Residue by residue: an antibody Fv against the DUF3630 family protein from Hymenobacter

The target is a DUF3630 family protein from Hymenobacter; the sequence used may be one domain of it.

Target sequence: MQIDFIEPWAAVGGEQASIEEELRRELSSDNALYGINLRALGRRVDCDDVLFETLSENVNFRLALVHLTWSGMAELRLWPSTKLFANTEEFVTQMLMDAQGYNS

Starting antibody, heavy chain (H:) and light chain (L:): VH: QVHLQQSGAELLRPGTSVKMSCKASGYTFTHFPIGWTKQRPGHGLEWIGDIHPSLGIINYNEKFKGKATLTADKSSSTAYMQFSSLTSEDSAIYYCARRNRPSPFSNDGDYWGQGTSVTVSS VL: DIILTQDELSNPVTSGESVSISCRSSKSLVNYDGYTYLNWFLQRPGQSPQLLIYLASLRASGVSDRFSGSGSGTDFTLEISRVKAEDVGVYYCQQYRYRPLTFGGGTKLEIK

Everything below is computed, not measured: structures and contacts are modelled, and "better" or "worse" is a prediction model's verdict on the interface, not an assay result. H: and L: mark antibody residues, numbered straight along each chain.

Round 1 tries L:N31R. L:Asn31, in the first light-chain loop (CDR-L1), only grazes the target's His67. With arginine there, predicted binding is stronger, and the change is kept. L:Arg31 forms a salt bridge with target Asp49, hydrogen-bonds to His67 and rests against Cys47. A positive charge probably suits this acidic spot better than a short neutral side chain.

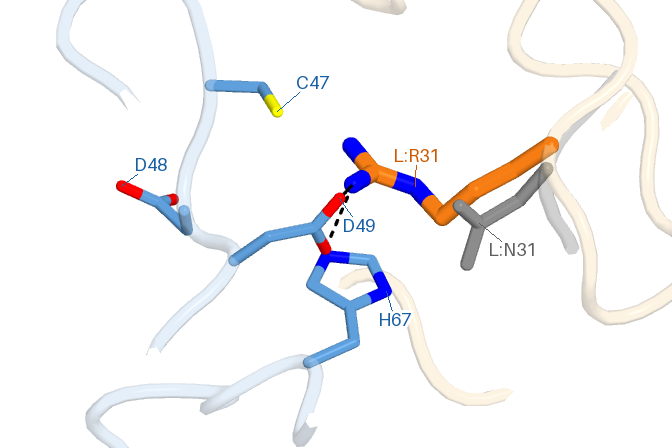
L:N31R, with the old side chain in gray, the new one in orange and target residues Cys47, Asp48, Asp49 and His67 in blue. In every panel, a dashed line is a polar contact in that particular model; the text counts only contacts that most of the models share.

Round 2 pairs H:F105Y + L:Y32W. H:Phe105, in CDR-H3, lies against target Leu76, Arg77 and Trp79; L:Tyr32, in CDR-L1, touches Leu65 and Lys83. The pair ranks far better and becomes the incumbent. L:Trp32 now reaches Asp49, Leu65, Val66, His67, Ser81, Thr82 and Lys83, with a hydrogen bond to Asp49, while H:Tyr105 keeps Leu76 and Trp79 but drops Arg77. The larger aromatic ring of tryptophan may explain much of the gain, though the two changes were not separated.

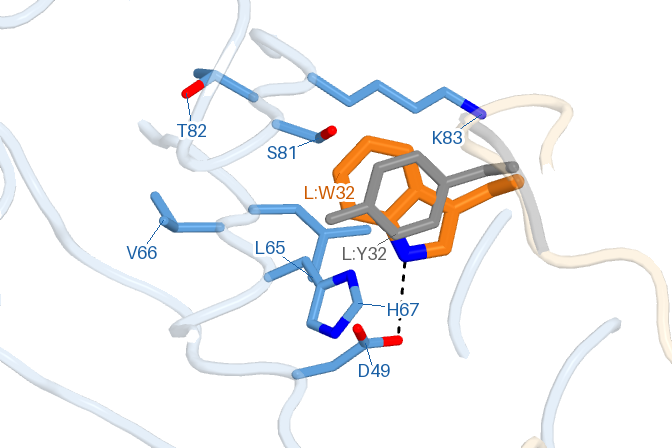
L:Y32W beside target residues Asp49, Leu65, Val66, His67, Ser81, Thr82 and Lys83.

Round 3 pairs L:T36N + L:R99F. L:Thr36 has no steady target contact. L:Arg99, in CDR-L3, does a lot: its side chain bonds to the backbone of target Val45 and Cys47 and forms a salt bridge with Asp48, despite target Arg43 nearby. The double change is expected to be a weaker binder, so the incumbent stays. L:Phe99 keeps the backbone pairing with Asp46 and the contact with Cys47, but not the salt bridge or the side-chain hydrogen bonds. Losing that polar chemistry is a likely cause, with L:T36N not ruled out.

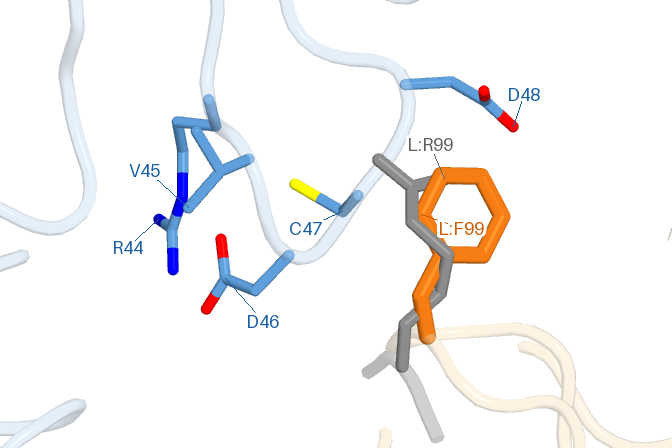
L:R99F beside target residues Arg44, Val45, Asp46, Cys47 and Asp48.

Round 4 tries L:Y98R. L:Tyr98, also in CDR-L3, makes only light contact with target Arg44 and Asp46. The arginine version ranks worse and is dropped. L:Arg98 does sit more firmly against Asp46, but L:Lys27 gives up its hydrogen bond to the backbone of target Gly101, and H:Pro102 and L:Arg31 each lose a contact. Those losses may outweigh the local gain.

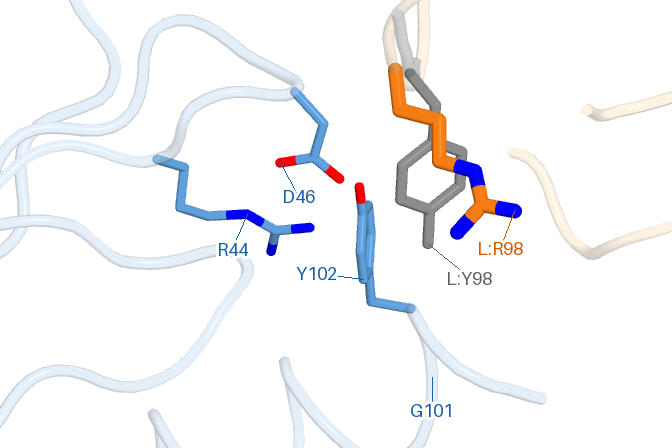
L:Y98R beside target residues Arg44, Asp46, Gly101 and Tyr102.

Round 5 returns to the same tyrosine with L:Y98W, so the starting contacts are again the light ones to target Arg44 and Asp46. Predicted binding is weaker, and the incumbent stands. L:Trp98 also gains firmer contact with Asp46, while L:Trp32 loses Val66. The contacts don't clearly explain the drop; more contact at Asp46 simply doesn't seem to be what this position lacks.

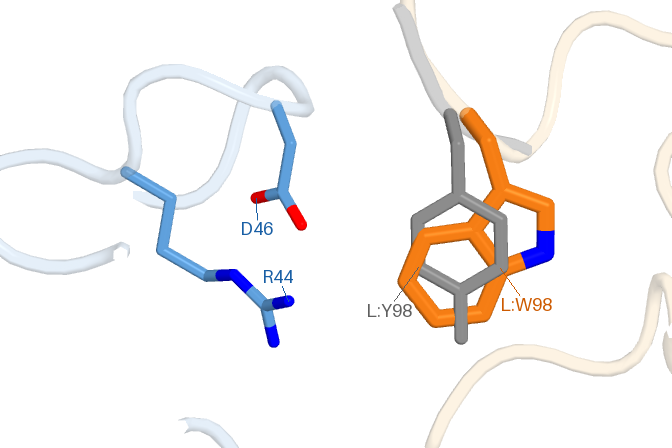
L:Y98W beside target residues Arg44 and Asp46.

Round 6 pairs H:F32Y + L:D33Y. H:Phe32, in CDR-H1, brushes target Trp70; L:Asp33, in CDR-L1, hydrogen-bonds to His67 and touches Ser81. The pair ranks far worse and is rejected. L:Tyr33 reaches Leu78 and Ser81 and bonds to the backbone of Thr82, but the His67 bond is gone, and H:Arg101, H:Pro102 and L:Arg31 each lose a contact. Swapping a small acid for a bulky neutral ring may disturb the neighbors, though H:F32Y could share the blame.

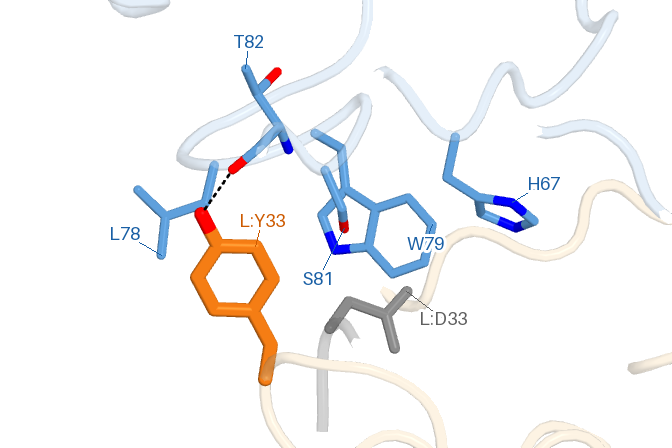
L:D33Y beside target residues His67, Leu78, Trp79, Ser81 and Thr82.

Round 7 tries H:R101H. H:Arg101, in CDR-H3, forms a salt bridge with target Glu75 and touches Ser71 and Met73. The result is roughly level with the incumbent, which is retained. H:His101 hydrogen-bonds to Glu75 and leans on Thr69 instead. Keeping a polar partner for Glu75 may offset the contacts lost.

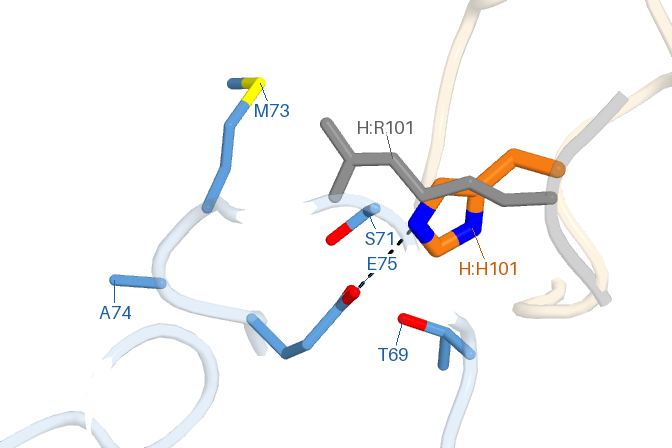
H:R101H beside target residues Thr69, Ser71, Met73, Ala74 and Glu75.

Round 8 pairs H:P102V + H:Y105V, both in CDR-H3. H:Pro102 touches target His67, Thr69 and Trp79; H:Tyr105 touches Leu76 and Trp79. The double valine is expected to be a weaker binder and goes no further. H:Val102 keeps all three of its contacts, whereas H:Val105 keeps Leu76 and loses Trp79. The missing aromatic ring at 105 is the likelier problem, but the pair was not split.

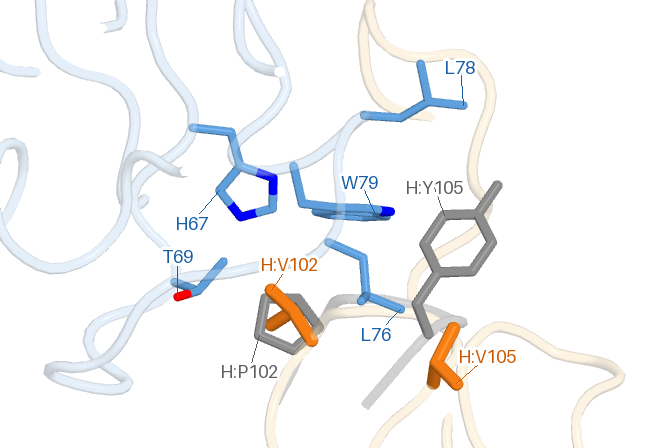
H:P102V and H:Y105V beside target residues His67, Thr69, Leu76, Leu78 and Trp79.

Round 9 pairs H:S103I + L:Y98R. H:Ser103, in CDR-H3, sits against target Trp79, and L:Tyr98 again has its light contacts with Arg44 and Asp46. This pair ranks far worse, so nothing is carried forward. H:Ile103 adds Thr69 and Glu75, and L:Arg98 gains Asp46 and a bond to the backbone of Gly101, yet H:Tyr105 loses Trp79 and H:Arg101 loses Met73 and Glu75. The bulkier isoleucine may crowd its own loop; L:Y98R was already unfavorable alone.

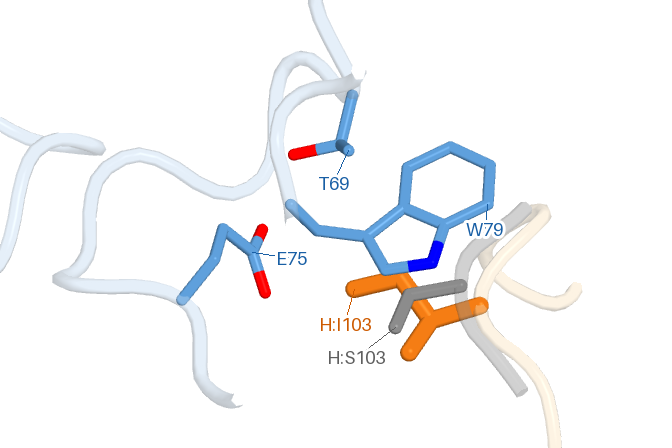
H:S103I beside target residues Thr69, Glu75 and Trp79.

Round 10 tries H:H31Q. H:His31, in CDR-H1, lightly grazes target Trp70, Ser71, Gly72 and Met73. Predicted binding is about the same, and the incumbent is kept. H:Gln31 grazes the same stretch apart from Met73. One polar side chain replaces another with little at stake.

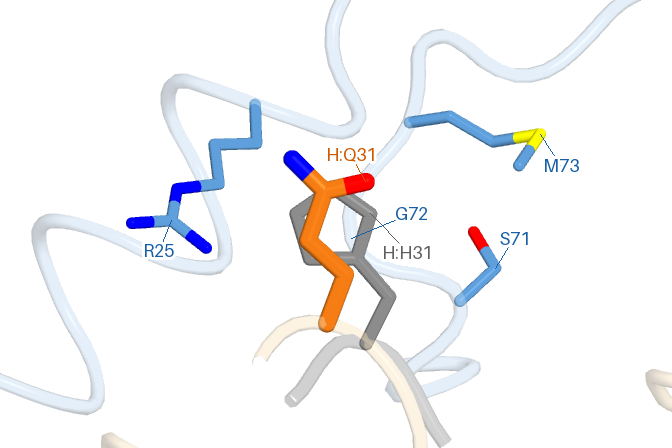
H:H31Q beside target residues Arg25, Ser71, Gly72 and Met73.

Round 11 pairs H:H31N + L:K27T. H:His31 has the same glancing contacts; L:Lys27, in CDR-L1, hydrogen-bonds to the backbone of target Gly101. The pair ranks worse and is set aside. H:Asn31 settles on Gly72, but L:Thr27 has no steady contact. Losing the longer lysine's hydrogen bond is a plausible reason, not an isolated one.

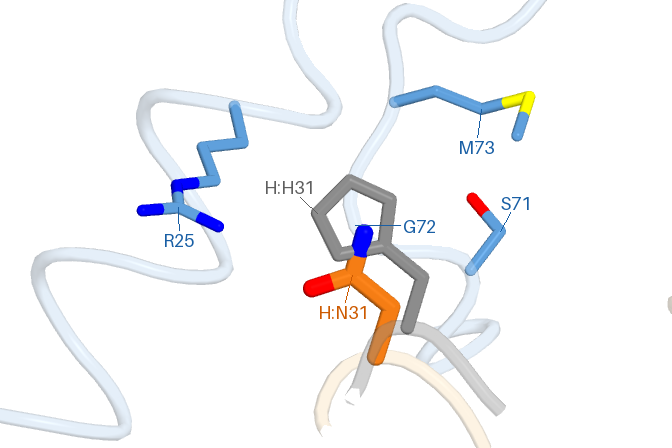
H:H31N beside target residues Arg25, Ser71, Gly72 and Met73.

Round 12 pairs H:I57F + L:R31H. H:Ile57, in CDR-H2, touches target Trp70; L:Arg31 has its salt bridge with Asp49 and its contacts with His67 and Cys47. The pair ranks better, and both changes join the incumbent. H:Phe57 spans Glu15, Arg43 and Trp70, and L:His31 hydrogen-bonds to Asp49 and His67. The wider reach of the phenylalanine ring may help, but the credit can't be divided.

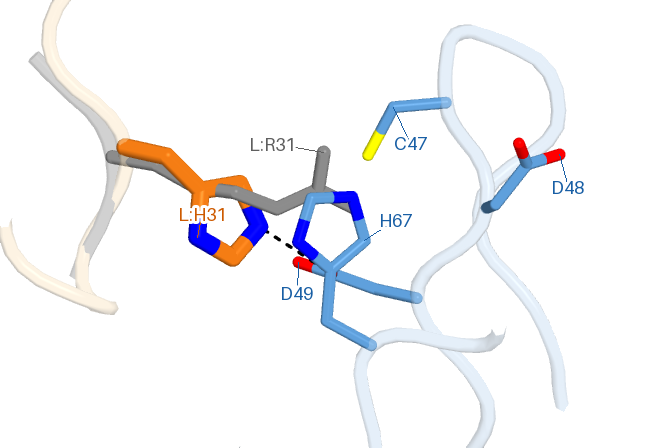
L:R31H beside target residues Cys47, Asp48, Asp49 and His67.

Round 13 pairs H:F57Y + L:R99Y. H:Phe57 touches target Glu15, Arg43 and Trp70; L:Arg99 still has its salt bridge with Asp48 and its backbone bonds. The outcome is a near tie, so the incumbent holds. H:Tyr57 gives up Arg43, while L:Tyr99 keeps Asp46 and Cys47 and hydrogen-bonds to Asp48. That bond may partly stand in for the lost salt bridge.

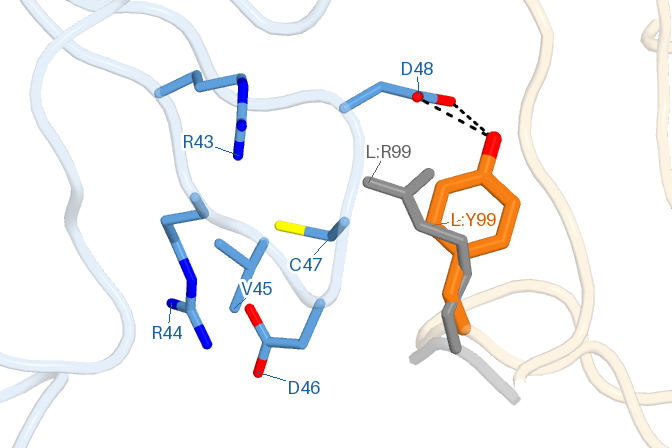
L:R99Y beside target residues Arg43, Arg44, Val45, Asp46, Cys47 and Asp48.

Round 14 pairs L:H31L + L:R99Y. L:His31 hydrogen-bonds to target Asp49 and His67; L:Arg99 is as before. Again there is no real difference, and the incumbent remains. L:Leu31 keeps only its contact with His67, while L:Tyr99 again bonds to Asp48. The contacts don't show why losing the bonds at 31 costs so little.

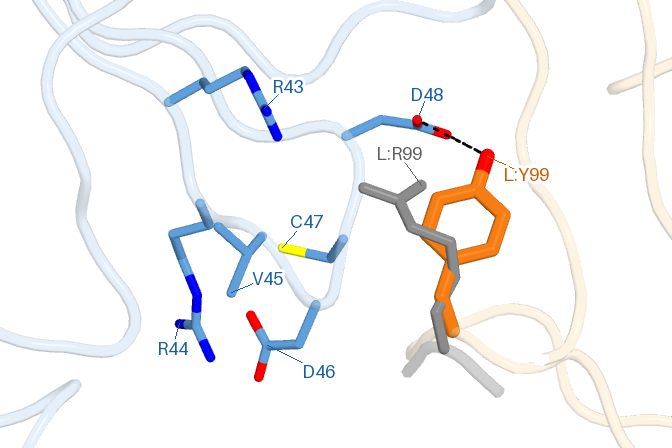
L:R99Y, here tried with L:H31L, beside target residues Arg43, Arg44, Val45, Asp46, Cys47 and Asp48.

Round 15 pairs H:S54G + L:W32Y. H:Ser54, in CDR-H2, only skims target Arg25; L:Trp32 covers Asp49, Leu65, His67, Ser81, Thr82 and Lys83. Predicted binding is weaker, and the incumbent survives. L:Tyr32 keeps only Leu65, and H:Gly54 has no steady contact. The smaller ring at 32 is the likelier cause, since much more contact disappears there.

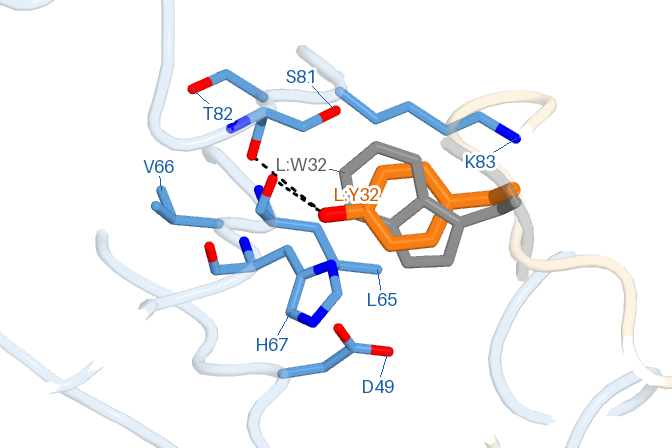
L:W32Y beside target residues Asp49, Leu65, Val66, His67, Ser81, Thr82 and Lys83.

The best design is therefore the round 12 incumbent, carrying H:I57F, H:F105Y, L:N31H and L:Y32W relative to the start. It ranks far better than the starting antibody, and its modelled interface is confident.

Final antibody, heavy and light chains: VH: QVHLQQSGAELLRPGTSVKMSCKASGYTFTHFPIGWTKQRPGHGLEWIGDIHPSLGFINYNEKFKGKATLTADKSSSTAYMQFSSLTSEDSAIYYCARRNRPSPYSNDGDYWGQGTSVTVSS VL: DIILTQDELSNPVTSGESVSISCRSSKSLVHWDGYTYLNWFLQRPGQSPQLLIYLASLRASGVSDRFSGSGSGTDFTLEISRVKAEDVGVYYCQQYRYRPLTFGGGTKLEIK

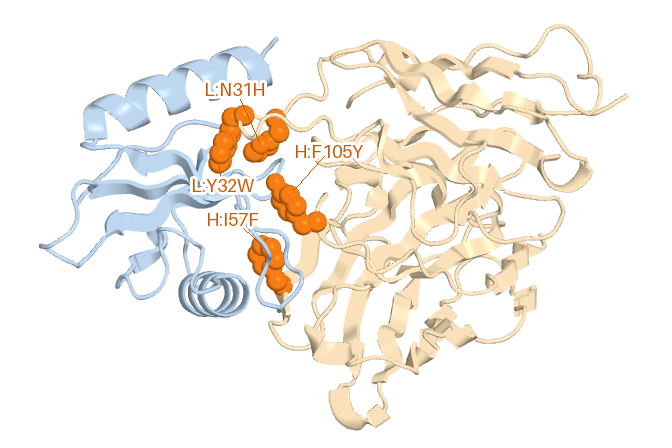
The whole final complex, with the target in pale blue, the antibody in pale orange and the side chains that differ from the start as orange spheres.

What does this target want? The predictions favor a broad aromatic at L:32, over target Leu65, His67 and Lys83 and within reach of Asp49; tryptophan did well going in and its removal did badly, though always alongside a heavy-chain change. At L:31, arginine beat asparagine on its own; histidine and leucine also held up, but only in pairs. At L:99, keep a side chain that can bond to Asp48: arginine or tyrosine, rather than phenylalanine. Keep L:Tyr98, since both arginine and tryptophan ranked worse alone. L:Lys27 and L:Asp33 look worth keeping, on paired evidence only.

On the heavy chain, an aromatic at H:57 near Trp70 and one at H:105 near Leu76 are favored, with the same caveat. Avoid bulk at H:Ser103, again a paired result. H:31 tolerates glutamine and H:101 tolerates histidine, so neither looks like the place to seek large gains.